# Mutations in a helical minibinder against a YmaF family protein

The starting design was a 74-residue minibinder modelled with its first two helices against strands and a loop of the target, a YmaF family protein from Bacillales. All structures and binding effects were computed, and none was measured experimentally.

Target sequence: MHPRIPPAHVHFFKIITSEVLHHHHLLRLYTFSVNGTAYDNHVHQYQGISGIRYGHYHAYYGTTGPAIALQDGTHFHLLEGTVELNAYNTSRGGAVVKSKQIEGHIQELHRHSYAGYSSVGFGYEPW

Starting binder sequence: NILEEVRLLREDMYIIFAGAKSLRHLPPSLYGILSHEMKELRNFSKKDRKFFRKKFREFRKKFVRMFKERMANQ

This is the structural model for those sequences.
Amino acid sequence: MHPRIPPAHVHFFKIITSEVLHHHHLLRLYTFSVNGTAYDNHVHQYQGISGIRYGHYHAYYGTTGPAIALQDGTHFHLLEGTVELNAYNTSRGGAVVKSKQIEGHIQELHRHSYAGYSSVGFGYEPW
Amino acid sequence: NILEEVRLLREDMYIIFAGAKSLRHLPPSLYGILSHEMKELRNFSKKDRKFFRKKFREFRKKFVRMFKERMANQ
């Protein structure tokens, strides 16, 4: 391989958080892209919001672990962390709802942990 | 359902554009998303996949315009 920039790519991540207060959330995201290979220990930044459960969601963000090579030359990453505190639709860009006015919602402040592996990379490839 | 897949596409692209610092990094992220989603849609009809790609191009154009406006206001 002649000198050139490694291929730019993203990874897909989909996992269920830990259970807290008798519920969990789905995390679904694409990482930001990186020019990297299976063998250079690169990482990806990521950010996302969880699925909504009991009237709330959680934002989350982080940096993946380094590339983990597979025998076929593809790679994946570990994503792990703790989501942000519960947020509500009206507070996505603002404050959390202050009072317990919404029946059927979980209002107790809480967080969930997550850990899981990404997909292989997707980039400038034909489909 | 193709309409639900298109809704998710818009959300995924929005997140990438919201976090982007420059237009230089956007095409690789967007191509990665499209590449993965088209594999996931392999069993959808040709009409549905064509519709999905059309929506991808529409969203890209809209989000690029919004990004440029955001940068011009800094």

On helix 1, L8 lay against target R28, while D12 formed a salt bridge with that arginine and touched target Y30. I15 contacted and hydrogen-bonded to target Q47, and I16 met target F32.

On helix 2, P28 rested on target A8, S29 hydrogen-bonded to target S33, and Y31, I33 and K39 met target Y124, Y30 and F122, respectively. H36 sat among target F12, Y30 and F122. Both H36 and E37 hydrogen-bonded to target Y30, and E37 also paired with target R28. Throughout, residues not marked as the target's belong to the binder.

## G19S+L34F

G19 in helix 1 grazed target F32 and Q47, while L34 in helix 2 had no consistent partner. In simulations of the complex, the G19S+L34F variant was predicted to bind far less favorably than the starting design. No reliable binding arrangement emerged. Either larger side chain may have lacked room.

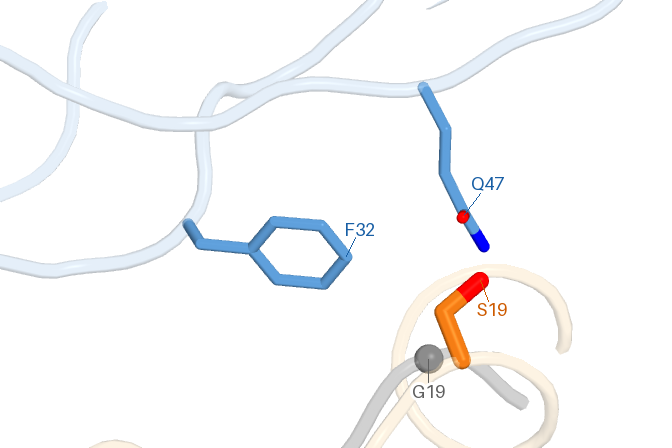
G19S near target F32 and Q47, overlaid on the earlier pose, with the old side chain gray, the new one orange and target residues blue. Dashes in these pictures mark polar contacts in a single prediction; the text follows the consensus of the predictions, so the two can differ.

## Y14F+G32K+L34F

G32 lay lightly against target V10, F122 and G123, whereas Y14 and L34 made no lasting contact. Versus the starting design, Y14F+G32K+L34F was predicted to bind far worse. Its placement was uncertain. A long, charged lysine plausibly fitted poorly against this nonpolar patch, although its effect was not isolated.

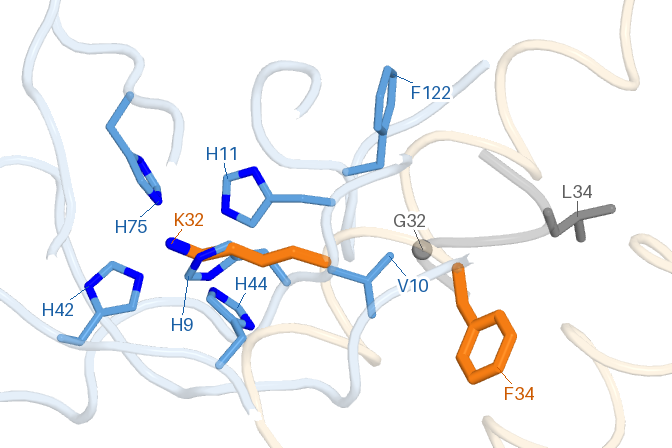
G32K and L34F overlaid on the earlier pose, with target H9, V10, H11, H42, H44, H75 and F122.

## P27I+I33F

In helix 2, P27 brushed target Y124 and I33 leaned on target Y30. For this binder, P27I+I33F greatly hindered predicted binding. The model gave no dependable contacts. Phenylalanine may have crowded the target tyrosine, or losing proline may have altered the beginning of the helix.

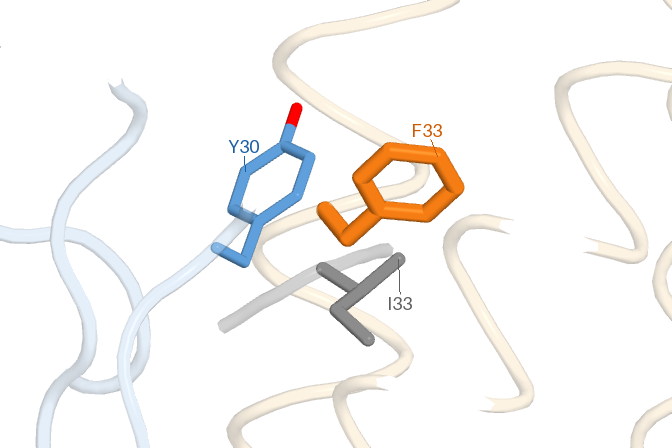
I33F beside target Y30.

## I15N+S29T

I15 rested against target Q47 with a backbone hydrogen bond, and S29 hydrogen-bonded to the backbone and side chain of target S33. In simulations, the I15N+S29T variant was predicted to bind more favorably than the starting design, and it became the running best.

N15 only skimmed target Q47, while T29 kept the bond to the target S33 backbone and added contact with target V10. Threonine retains serine's hydroxyl and adds a methyl group, a plausible source of the gain, though neither mutation was tested alone.

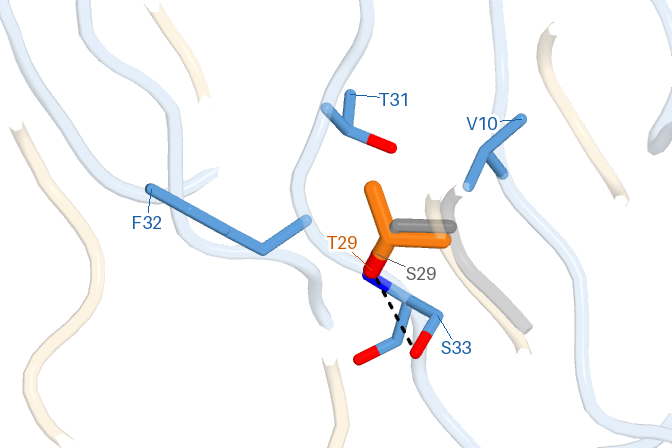
S29T with target V10, T31, F32 and S33.

## A20I+Y31I+E37Y

Loop residue A20 grazed target F32, Y31 now lacked a steady partner, and E37 kept its bonds to target R28 and Y30. Versus the running best, A20I+Y31I+E37Y was predicted to bind far worse. It could not be placed reliably. Added bulk at position 20 or the lost charge at 37 may have contributed, but the cause remained unresolved.

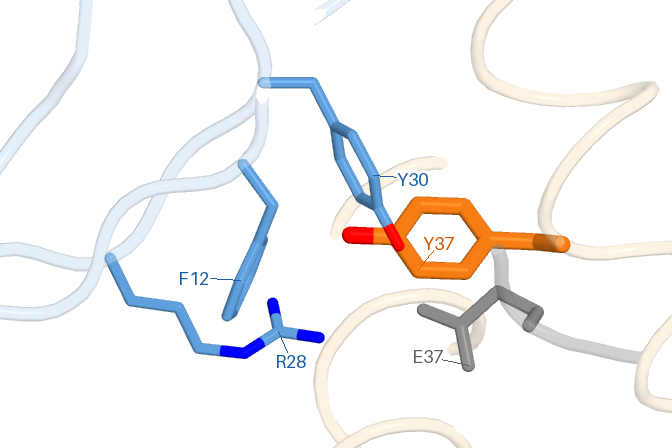
E37Y overlaid on the earlier pose, with target F12, R28 and Y30.

## H36W

H36 nestled among the rings of target F12, Y30 and F122 and hydrogen-bonded to the tyrosine. For this binder, H36W severely hindered computed binding. No well-defined complex resulted. Tryptophan's larger ring system probably could not reproduce histidine's fit and hydrogen-bond geometry.

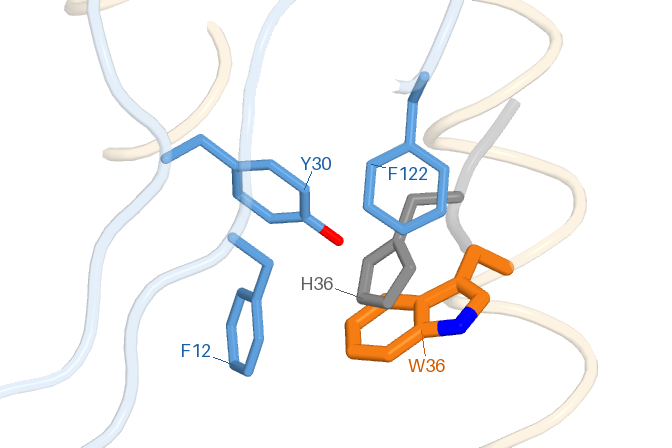
H36W with target F12, Y30 and F122.

## G32M

G32, which has no side chain, made glancing contact with target V10, F122 and G123. The G32M variant was computed to bind far less favorably than the running best.

Methionine reached target F122, but the binder shifted. N15 moved against target Q47, while P28 lost target A8 and T29 lost target V10. Glycine probably permitted a close approach of helix 2 that a long side chain obstructed.

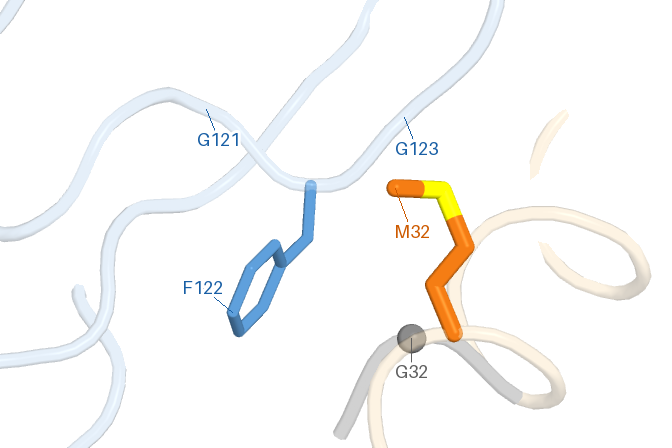
G32M with target G121, F122 and G123, the old binder overlaid on the new pose.

## H25Y+H36V+F56W

H25 brushed target S33 and N35, H36 occupied the target's aromatic cluster, and F56 in helix 3 had no regular target contact. Versus the running best, H25Y+H36V+F56W was expected to bind far worse. Its position was unresolved. Valine offers neither a ring nor a side-chain hydrogen bond, a likely liability at 36, although the other mutations could also have mattered.

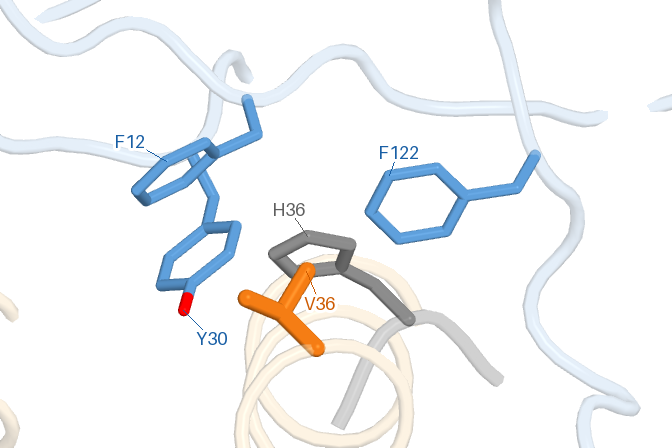
H36V with target F12, Y30 and F122.

## P28N

P28, early in helix 2, rested on target A8 and S33. For this binder, P28N hindered predicted binding. The binder moved, leaving N28 in faint contact with target G123 and W127, while E40 gained a salt bridge to target K14. That bridge apparently did not compensate for losing the original seating.

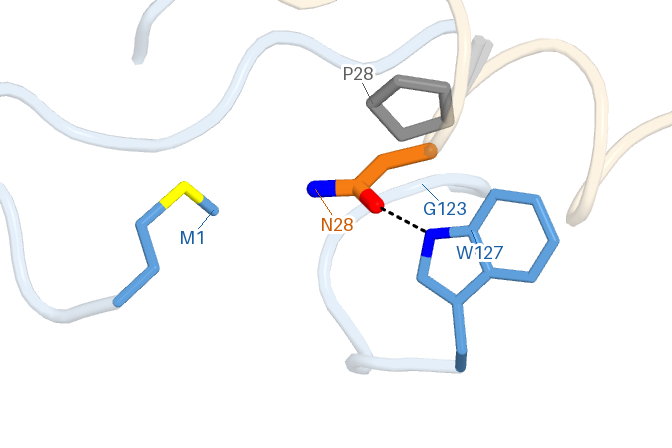
P28N with target M1, G123 and W127, the old binder overlaid on the new pose.

## Y31N

Y31 had no persistent target partner in the running best. In simulations, the Y31N variant was predicted to bind less favorably than that design.

N31 also lacked a partner, yet the binder repositioned. E5 paired with target R28, R7 met target I49 and hydrogen-bonded to the target S50 backbone, and P28 left target A8. Contacts at position 31 itself did not explain the loss.

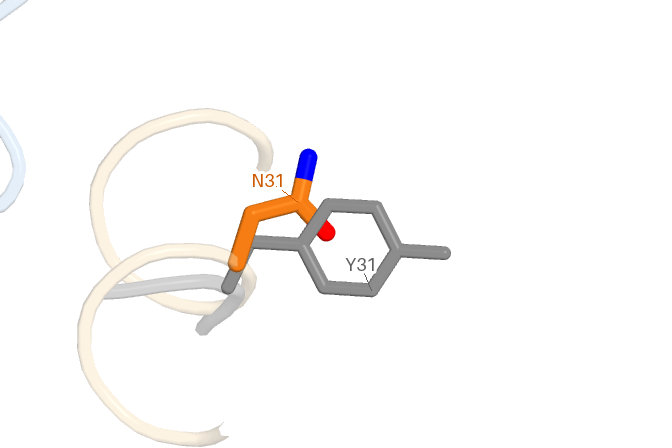
Y31N with the old binder overlaid on the new pose and no target residue near enough to draw.

## H25L+Y31V

H25 lightly touched target S33 and N35, and Y31 remained unengaged. Versus the running best, H25L+Y31V was predicted to bind far worse. No trustworthy arrangement was found. Leucine may have suited the polar target loop poorly, and valine's low helix propensity may have added a cost.

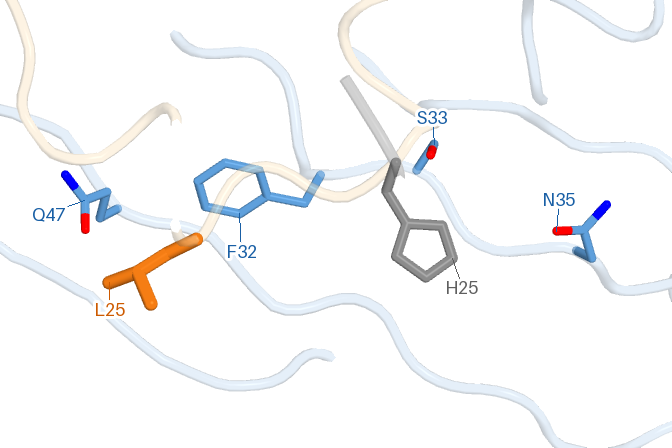
H25L overlaid on the earlier pose, with target F32, S33, N35 and Q47.

## H36F

H36 combined contact with target F12, Y30 and F122 with a hydrogen bond to the tyrosine. For this binder, H36F greatly hindered modelled binding. Phenylalanine touched the same aromatic residues but lost the hydrogen bond. This single mutation suggested that the site needed histidine's polar ring nitrogen as well as its flat shape.

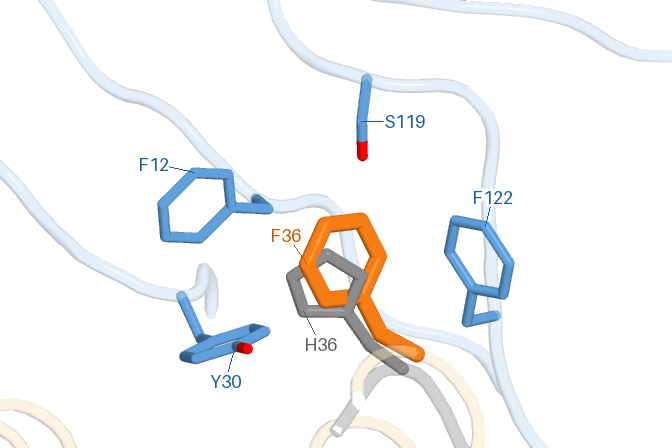
H36F with target F12, Y30, S119 and F122.

## P27N

P27 sat near the beginning of helix 2 without sustained target contact. From the simulations, the P27N variant was expected to bind far less favorably than the running best. It had no clear placement, and direct contacts offered no explanation. Proline's restricted backbone may have helped to orient the helix.

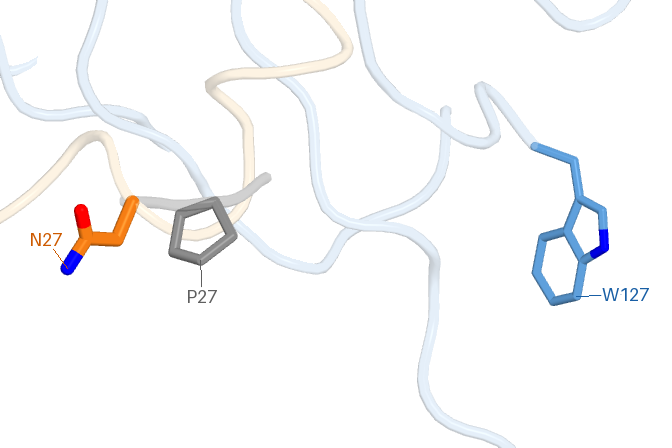
P27N with target W127.

## L8Y+N15Y+L26V

L8 and N15 grazed target R28 and Q47, respectively, and L26 had no steady partner. Versus the running best, L8Y+N15Y+L26V was computed to bind far worse.

Y8 lay against target L26, R28 and S50 and hydrogen-bonded to the target G51 backbone, while Y15 met target F32 and Q47. The binder shifted, bringing E5 to target R28 and R7 to target I49 and S50. The tyrosines may have gained their contacts at the expense of the overall fit.

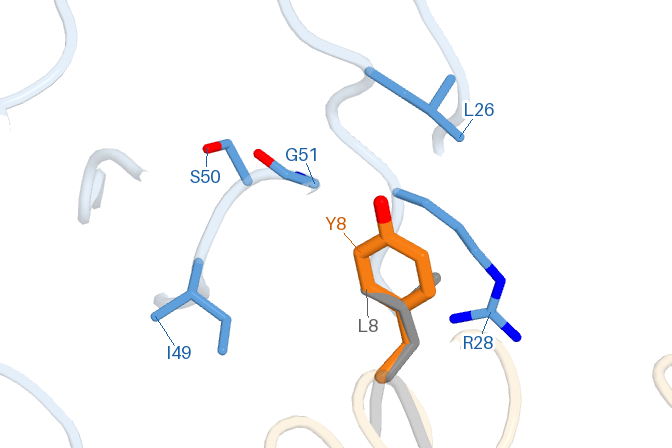
L8Y with target L26, R28, I49, S50 and G51, the old binder overlaid on the new pose.

## K39Y

K39, a helical turn beyond H36, made only marginal contact with target F122. For this binder, K39Y helped predicted binding and was carried forward with I15N+S29T.

Y39 settled against target F122, although P28 loosened from target A8. An aromatic ring probably covered the target phenylalanine better than a flexible, charged lysine had.

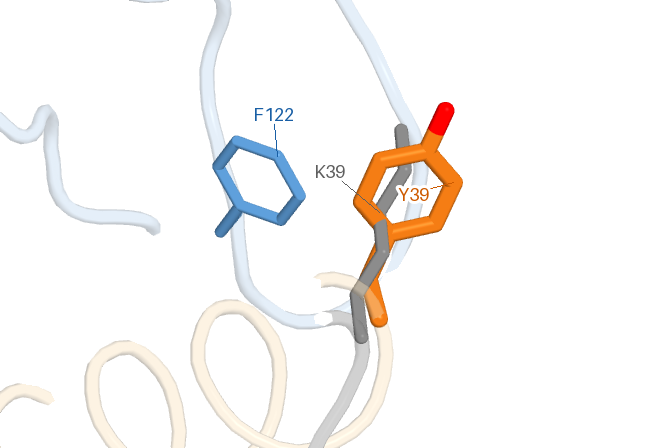
K39Y beside target F122.

## A18Q+Y31D+E37F

In the new running best, A18 brushed target Q47, Y31 lay against target G123, and E37 hydrogen-bonded to target Y30 without its earlier salt bridge. In simulations, the A18Q+Y31D+E37F variant was predicted to bind more favorably, and it became the running best.

Q18 still only brushed target Q47, D31 met target Y124, and F37 rested on target Y30. T29 gained contact with target F32, while L8 lost its packing against target R28. Aromatic contact at 37 may have outweighed the lost hydrogen bond, but no mutation could be credited individually.

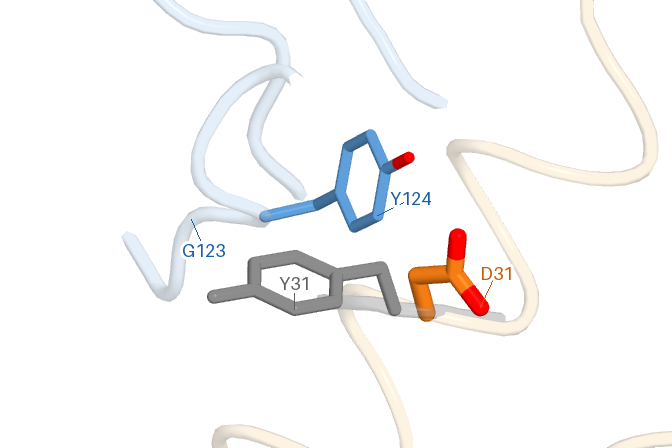
Y31D with target G123 and Y124.

## P28D+L30F+F59L

P28 now only skimmed target A8, V10 and S33, while L30 and helix 3 residue F59 lacked stable target contacts. Versus the running best, P28D+L30F+F59L was predicted to bind about equally well and was not retained. D28 pressed against target A8, T29 lost target F32, and F30 and L59 stayed unengaged. The gain and loss may have cancelled.

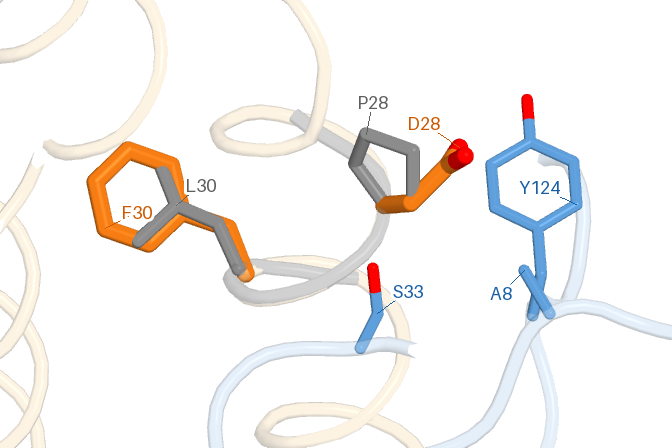
P28D and L30F with target A8, S33 and Y124.

## D12T+P28L

D12 formed a salt bridge with target R28 and touched target Y30, while P28 sat loosely by target A8, V10 and S33. For this binder, D12T+P28L strongly hindered predicted binding. The complex was poorly defined. Neutral threonine cannot keep the salt bridge, a likely cost, although leucine might also have crowded the target loop.

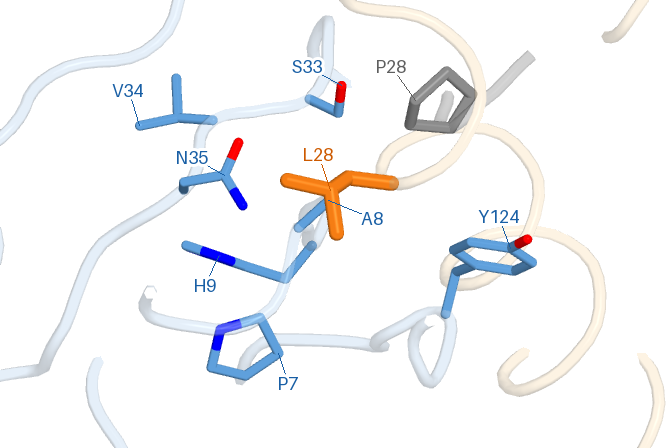
P28L overlaid on the earlier pose, with target P7, A8, H9, S33, V34, N35 and Y124.

## N15I+P28D+T29S

N15 hydrogen-bonded to the target Q47 backbone, and P28 kept its light contacts. T29 touched target V10 and F32 and bonded to the target S33 backbone. The N15I+P28D+T29S variant was computed to bind less favorably than the running best.

I15 merely grazed target Q47, G48 and I49, and D28 met target A8. S29 hydrogen-bonded to target S33 but lacked threonine's nonpolar contacts. Because P28D had appeared in a neutral variant, the reversions at 15 and 29 seemed the likelier cause.

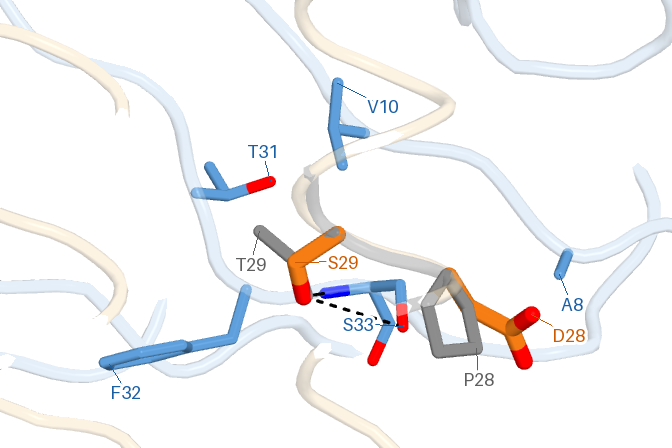
T29S and P28D with target A8, V10, T31, F32 and S33.

## I15N+A18Q+S29T+Y31D+E37F+K39Y

The best design overall carried these six mutations. It was predicted to bind far better than the starting design, with a confidently modelled interface.

Final binder sequence: NILEEVRLLREDMYNIFQGAKSLRHLPPTLDGILSHFMYELRNFSKKDRKFFRKKFREFRKKFVRMFKERMANQ

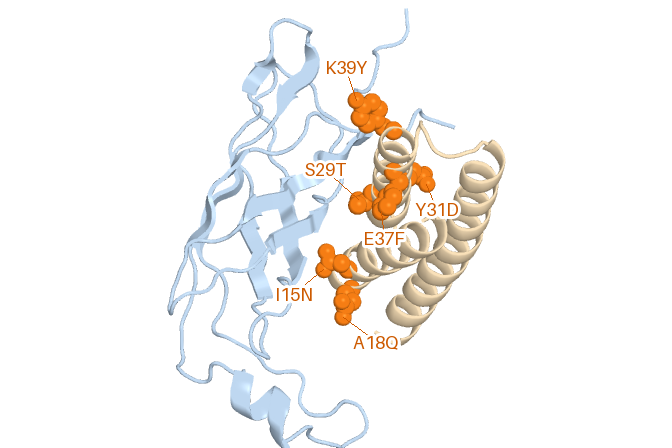
The whole final complex, with the target pale blue, the binder pale orange and side chains that differ from the start as orange spheres.

The predictions favored a binder with helix 2 seated closely against the target's aromatic residues. Histidine at 36 supplied both ring contacts and a hydrogen bond to target Y30. Around it, nonpolar I33 and F37 covered target Y30, and aromatic Y39 covered target F122. S35 touched target F122 and bonded to the target G123 backbone, while D31 met target Y124. At 29, the favored threonine combined a hydroxyl for the target S33 backbone with nonpolar contact to target V10 and F32.

On helix 1, the preferred design had an acidic residue at 12 for target R28, asparagine at 15 for the target Q47 backbone, and a hydrophobic residue at 16 for target F32. The preferences at 12, 15, 29, 33 and 37, and for aspartate at 31, rested on combined mutations, and positions 16 and 35 were never varied.

The predictions disfavored replacing H36, putting a long side chain in place of G32, or introducing asparagine at 27, 28 or 31. Every variant that settled into a shifted position had worse predicted binding despite its new contacts, so the models favored additions that preserved the existing fit.